Side-chain swaps in a minibinder against a bacterial DUF1858 domain-containing protein

Target, the DUF1858 domain-containing protein: MISKDIEIEELVRTYPFSVKYLMEHGIRCIACGEPIWGTLEEAAKEKGFNAIAIDQFVSEMNQISQEEQKRKANESTHIQTDTLKL

Starting binder: QALAIKIAIYRRKIKELTQQYDQLMQQLEQLQQQGGQQSQQQQQQIKQQLDQITDQLQQLLQMYVDLMKEQRKLKKLRAKKKKKKQKKQHND

This is the structural model for those sequences.
């Protein structure tokens, strides 16, 4: 589960979709070819987002995570069936 | 050794794509100041390029993190093998 105090390195490692999400919302997550140091809250505050916006980002990313977990469970079932075709 | 080289290659690619993203964002900002219909078409093309770069960065970062985890595991395994070798030589 994603919280506003999650480290950016852990966020992008555990929730890969967060890279695109953060970049599209103008939140820096990469420096010198690797994830930046600090928390999601710190990175968002640096870009001028308030507490309400940060809570929305956390809520939206957790929703995406739950949807991806559902999709991956279904894909694992379909992949097993598709592997038998191959 | 080979793993460290792969990690450096991914870090370099991630750095290059991030620089490219920043350059395109700067171009997009300039086009947004101009306005007009032709500028809107160019803005859409740049936004598509930015989307492709963010998709690539997402994949590259995942590979980088997985490689870092693998490197950490191999360092632990090499330490274990060194201890086993020292024990065998001592017991012989």
């Amino acid at each position: 589960m994603i919280s506003k105090d999650i480290e950016i390195e852990e966020l992008v490692r555990t929730y890969p979709f967060s890279v695109k999400y953060l970049m599209e919302h103008g939140i820096r997550c990469i420096a010198c070819g690797e994830p930046i140091w600090g928390t999601l809250e710190e990175a968002a505050k640096e870009k001028g987002f308030n507490a309400i916006a940060i809570d929305q980002f956390v809520s939206e990313m957790n929703q995406i995570s739950q949807e991806e977990q559902k999709r991956k469970a279904n894909e694992s079932t379909h992949i097993q069936t598709d592997t038998l075709k191959l | 050794q080979a793993l460290a080289i792969k990690i450096a290659i991914y870090r370099r690619k991630i750095k290059e794509l991030t620089q490219q993203y920043d350059q395109l964002m700067q171009q997009l900002e300039q086009l947004q100041q101009q306005g007009g219909q032709q500028s809107q078409q160019q803005q859409q093309q740049i936004k598509q390029q930015l989307d492709q770069i963010t998709d690539q960065l997402q994949q590259l970062l995942q590979m980088y993190v997985d490689l870092m985890k693998e490197q950490r595991k191999l360092k632990k395994l090499r330490a274990k093998k060194k201890k086993k070798k020292q024990k065998k030589q001592h017991n012989d």

All structures and binding effects below are computed, and none is measured.

1. The starting binder is the first reference, and the swaps are D51->G and L57->F, both in its second helix. D51 forms a salt bridge with the target's K20, while L57 rests against the target's M23 and I30. This variant is predicted to underperform the reference by a wide margin. No reliable bound arrangement emerges. Glycine gives up the charge pair and favors helices poorly, and phenylalanine may crowd the site, so either could be responsible.

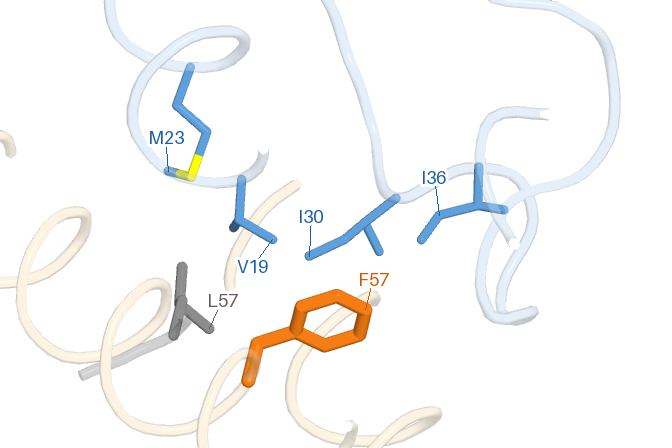
L57->F near the target's V19, M23 and I30, with the old side chain gray, the new one orange and target residues blue. Throughout, dashed lines are the polar contacts of just the one model drawn; only those that persist from model to model count as bonds in the text.

2. Next come L61->Q and Y64->L. L61 lies against the target's V19, I30 and P35, and Y64 hydrogen-bonds to its E34 and leans on P35. The modelling suggests these swaps render the binder less potent than the reference. Q61 keeps only the target's V19, L64 makes no lasting contact, and the binder's L57 loses I30. A polar amide probably suits this hydrophobic patch poorly, and leucine lacks tyrosine's reach and hydroxyl.

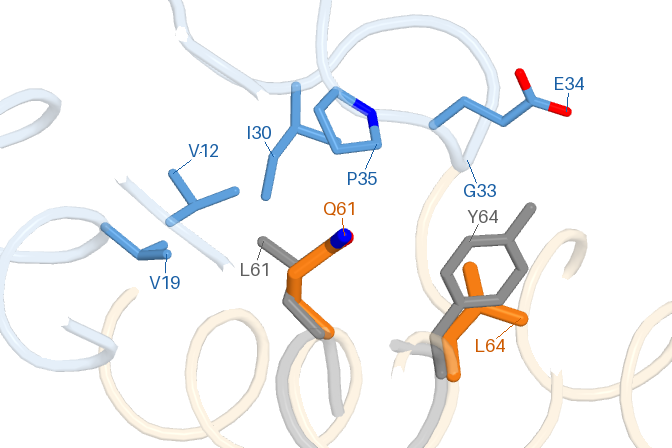
L61->Q and Y64->L with the target's V19, I30, E34 and P35.

3. In the first helix, R11->M and I14->R replace residues that both touch the target's loop at G33. Introduced together, they are a large predicted setback for binding. The variant has no trustworthy docked position. Glycine leaves the loop backbone open to close approach, and a long, charged side chain at 14 may fit badly there, though M11 could also contribute.

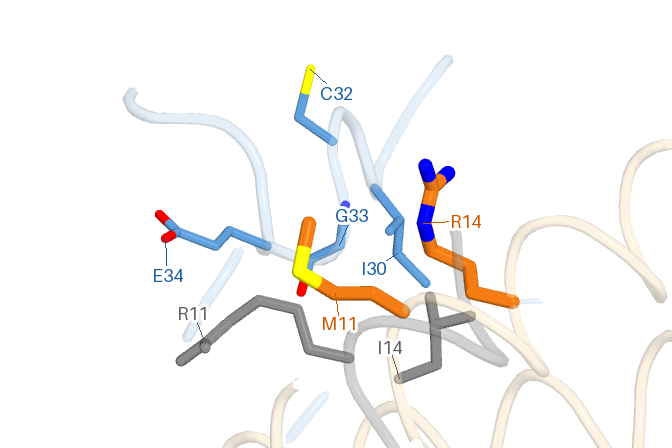
R11->M and I14->R beside the target's C32, G33 and E34.

4. K80->M and K87->A alter lysines late in the second helix, neither in sustained contact with the target. With these swaps, the binder is expected to hold the target about as firmly as the reference does. The replacements also stay clear of the interface, which likely explains the indifference.

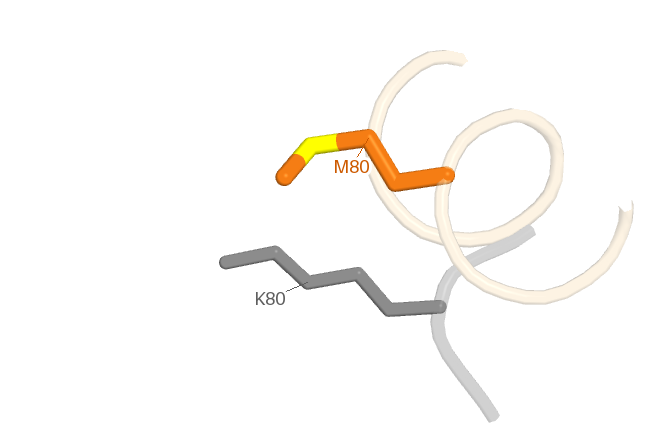
K80->M, with the old binder laid onto the new pose and no target residue close enough to draw.

5. R11->N is paired with D66->Q. R11 sits against the target's G33, and D66 has no regular partner. Adding these swaps should make binding tighter, by the calculation, and the variant becomes the reference. N11 hydrogen-bonds to the backbone of the target's C32 and G33, while Q66 only grazes its R13. The binder's K15 also gains the target's C32, and L61 gains V12 and E34. A short amide seems well matched to exposed loop backbone, although its effect is not isolated.

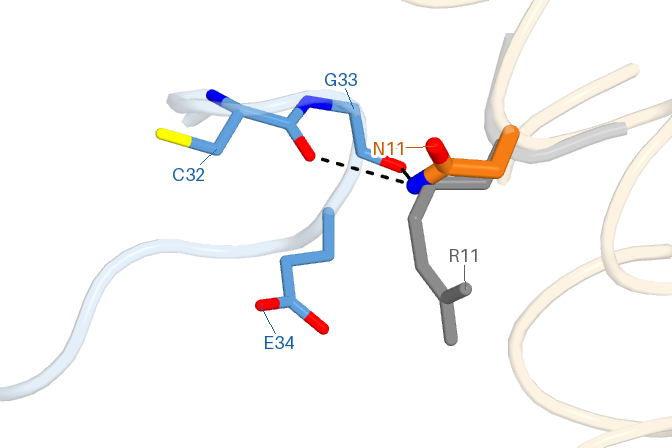
R11->N at the target's C32, G33 and E34.

6. This variant carries Q58->A and H90->N. Q58 contacts the target's P16, F17 and V19 and hydrogen-bonds to the K20 backbone, whereas H90 is away from the interface. Its predicted binding outperforms the reference, which it now replaces. A58 keeps only the target's P16 and V19, but the binder's Q62 gains a hydrogen bond to the target's R13 backbone and K15 reaches G33, while L61 loses V12. N90 remains unengaged. A small residue at 58 may let the helix settle more comfortably.

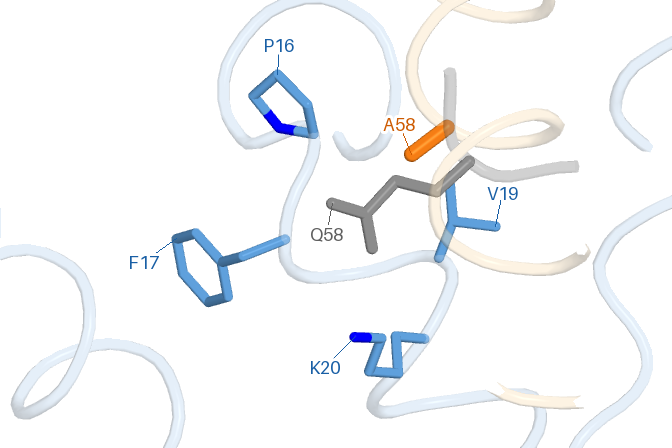
Q58->A facing the target's P16, F17, V19 and K20.

7. Here the swaps are D51->N and L61->F. D51 pairs with the target's K20 but lies near the like-charged E24, and L61 nestles among the target's V19, I30, E34 and P35. The pair is predicted to leave the binder far less potent. No convincing complex is modelled. An aromatic ring may overfill leucine's space, though the loss of the charge at 51 cannot be separated from it here.

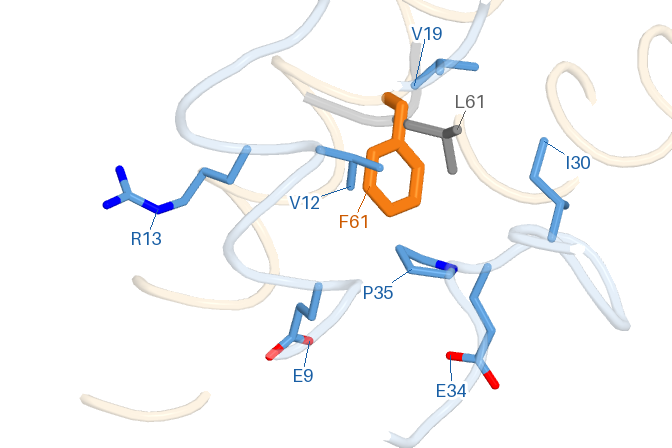
L61->F, with the variant laid onto the earlier design's pose, among the target's V19, I30, E34 and P35.

8. Y21->V and A58->F involve both helices. Y21 touches the target's M23 and hydrogen-bonds to its backbone, and A58 faces the target's P16 and V19. In this binder, the combination is a major computed setback. The binder cannot be placed with any certainty. Valine cannot supply tyrosine's hydrogen bond, and phenylalanine plausibly wedges the surfaces apart.

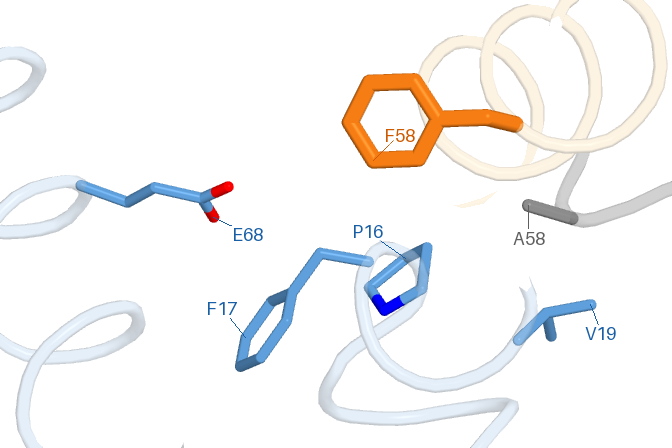
A58->F near the target's P16, F17 and V19.

9. Q62->W comes with R72->F. Q62 contacts the target's R13 and P16 and hydrogen-bonds to the R13 backbone, while R72 forms a salt bridge with the target's E9. With these swaps, the modelled binder holds the target less firmly. W62 merely lies against the target's R13, and F72 finds no stable partner. The added aromatic surface apparently fails to repay the lost polar interactions.

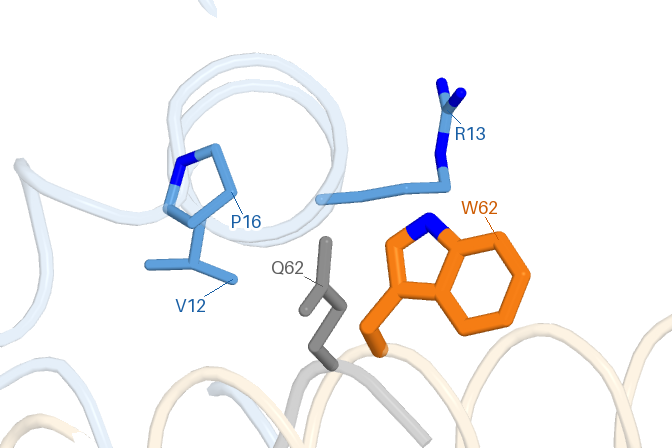
Q62->W beside the target's V12, R13 and P16.

10. D55->A and A58->M sit a helical turn apart. D55 is salt-bridged to the target's K20, and A58 meets its P16 and V19. Adding both is expected to make binding much weaker. A55 loses contact, and M58 reaches the same partners as alanine. The first helix rearranges its contacts: N11 loses its hydrogen bond to the target's C32, and I14 trades the target's G33 for I30. Extra bulk at 58 may shift the binder, on top of the missing salt bridge.

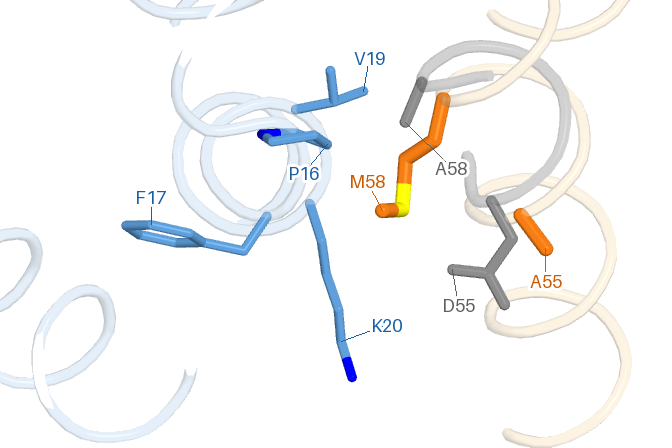
A58->M and D55->A with the target's P16, V19 and K20.

11. K15->S and L61->V each shorten a side chain. K15 lies along the target's C32 and G33, and L61 covers its V19, I30, E34 and P35. The variant's computed binding falls far below the reference. S15 scarcely reaches the target's G33, V61 now meets the target's V12, V19 and C29, and N11 again loses its bond to C32. The shorter residues probably cannot keep the loop seated. Valine is hydrophobic, but its shape may be a poor substitute for leucine's.

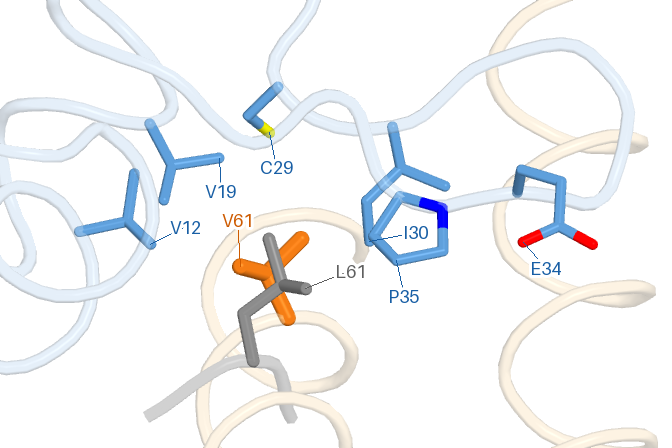
L61->V among the target's V12, V19, C29, I30 and P35.

12. The next pair is T54->L and Q66->V. T54 contacts the target's K20 and M23, and Q66 just brushes its R13. These swaps are predicted to render the binder more potent, and the variant becomes the reference. L54 extends to the target's E24 as well, while V66 stays marginal. The binder's D22 gains a salt bridge with the target's R28, though L57 loses M23. Leucine likely covers the methionine and the neighboring side chains' carbon stems better, and it favors helices more than threonine does.

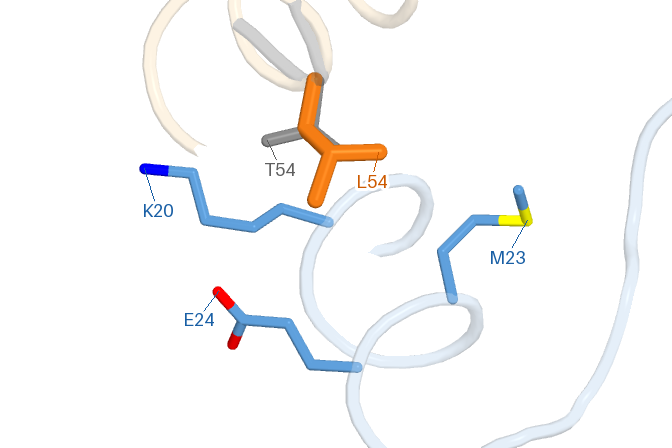
T54->L against the target's K20, M23 and E24.

13. N11->K is combined with L54->T. N11 hydrogen-bonds to the target's C32 and G33 backbone, and L54 spans its K20, M23 and E24. The predictions make this a setback for binding. K11 forms a salt bridge with the target's E34 but gives up the backbone bonds. T54 loses the target's E24, and the bridge from the binder's D22 to R28 disappears. An appealing new charge pair evidently does not offset the combined losses.

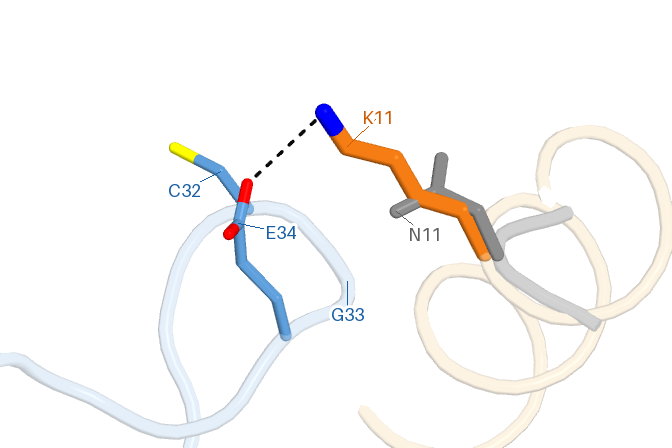
N11->K by the target's C32, G33 and E34.

14. Further along the second helix are V65->H and K69->Y. V65 touches the target's E9, R13 and P35, and K69 lies against its R13 despite their like charges. With both swaps, the binder is predicted to hold the target far less firmly. H65 contacts the target's E9 and V12, Y69 stays on R13, and the binder's N11, I14 and K15 all lose loop contacts. The rings may displace the binder, outweighing any relief of charge repulsion.

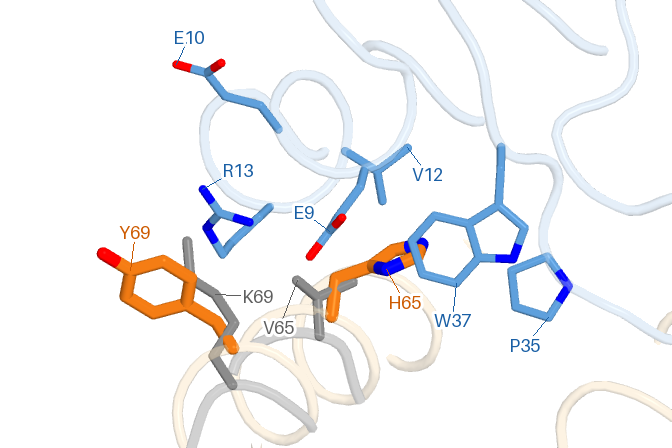
V65->H and K69->Y near the target's E9, V12, R13 and P35.

15. A58->R is tried with K83->G. A58 sits against the target's P16 and V19, while K83 has no persistent contact. Adding these should, in the model, make binding much weaker. R58 keeps alanine's partners, but the binder's D55 loses its salt bridge to the target's K20, and Q62 no longer nestles against R13. G83 makes no contact, though it could loosen the helix. Crowding at 58 seems likelier, given the results with phenylalanine and methionine.

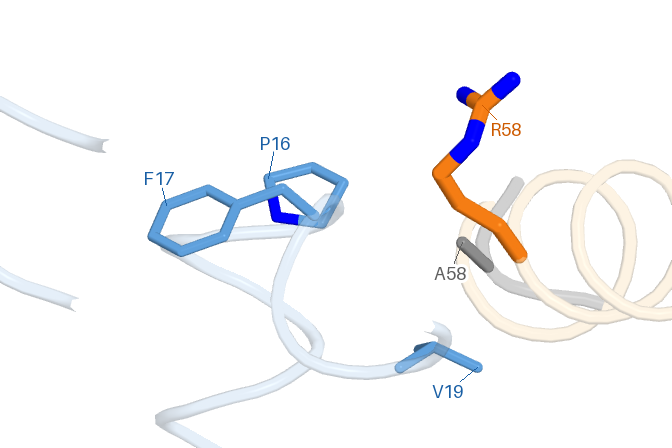
A58->R facing the target's P16, F17 and V19.

16. D51->N returns, this time with V65->A. D51 bridges to the target's K20 near E24, and V65 touches the target's E9, R13 and P35. The variant's predicted binding roughly parallels the reference, which is retained. N51 hydrogen-bonds to the target's K20, and A65 keeps only its R13. Asparagine may trade the salt bridge for less repulsion from E24. Its tolerance here points to L61->F as the likelier problem in variant 7.

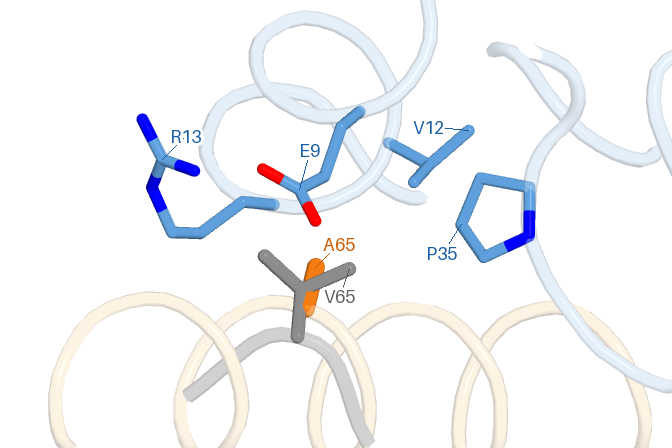
V65->A with the target's E9, V12, R13 and P35.

The best design overall is variant 12, predicted to bind far better than the start. It carries R11->N, T54->L, Q58->A, D66->V (by way of glutamine) and H90->N.

Final binder: QALAIKIAIYNRKIKELTQQYDQLMQQLEQLQQQGGQQSQQQQQQIKQQLDQILDQLAQLLQMYVVLMKEQRKLKKLRAKKKKKKQKKQNND

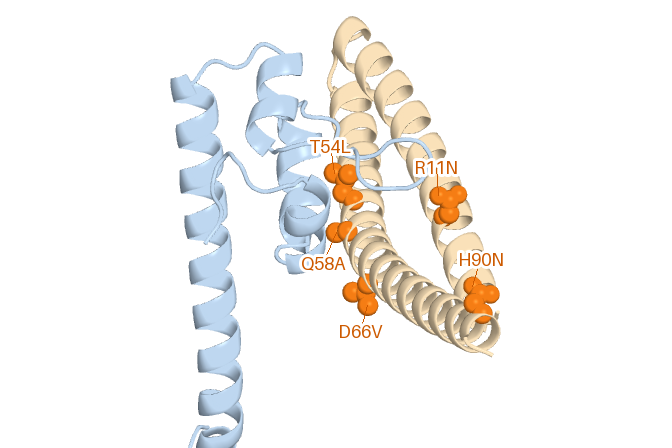
The whole final complex, with the target pale blue, the binder pale orange and side chains that differ from the start as orange spheres.

Since every variant combines swaps, individual preferences remain inferences. The predictions favor a binder whose first helix meets the target's C32 and G33, with asparagine at 11 bonding to the backbone and I14 and K15 alongside. On the second helix, they favor leucines at 54, 57 and 61 over the target's M23, I30, V19 and P35, a small alanine at 58, and valine or alanine at 65.

Around that core, the favored designs keep the binder's Y21 by the target's M23, Y64 bonded to E34 and Q62 bonded to the R13 backbone. They also pair the binder's D22, D55 and R72 with the target's R28, K20 and E9, respectively. Position 51 appears to accept aspartate or asparagine, and 80 and 87 seem tolerant of change. The predictions argue against bulk at 58, rings at 57, 61 or 65, a shorter or polar residue at 61, and swaps that sacrifice the backbone hydrogen bonds to the target's loop.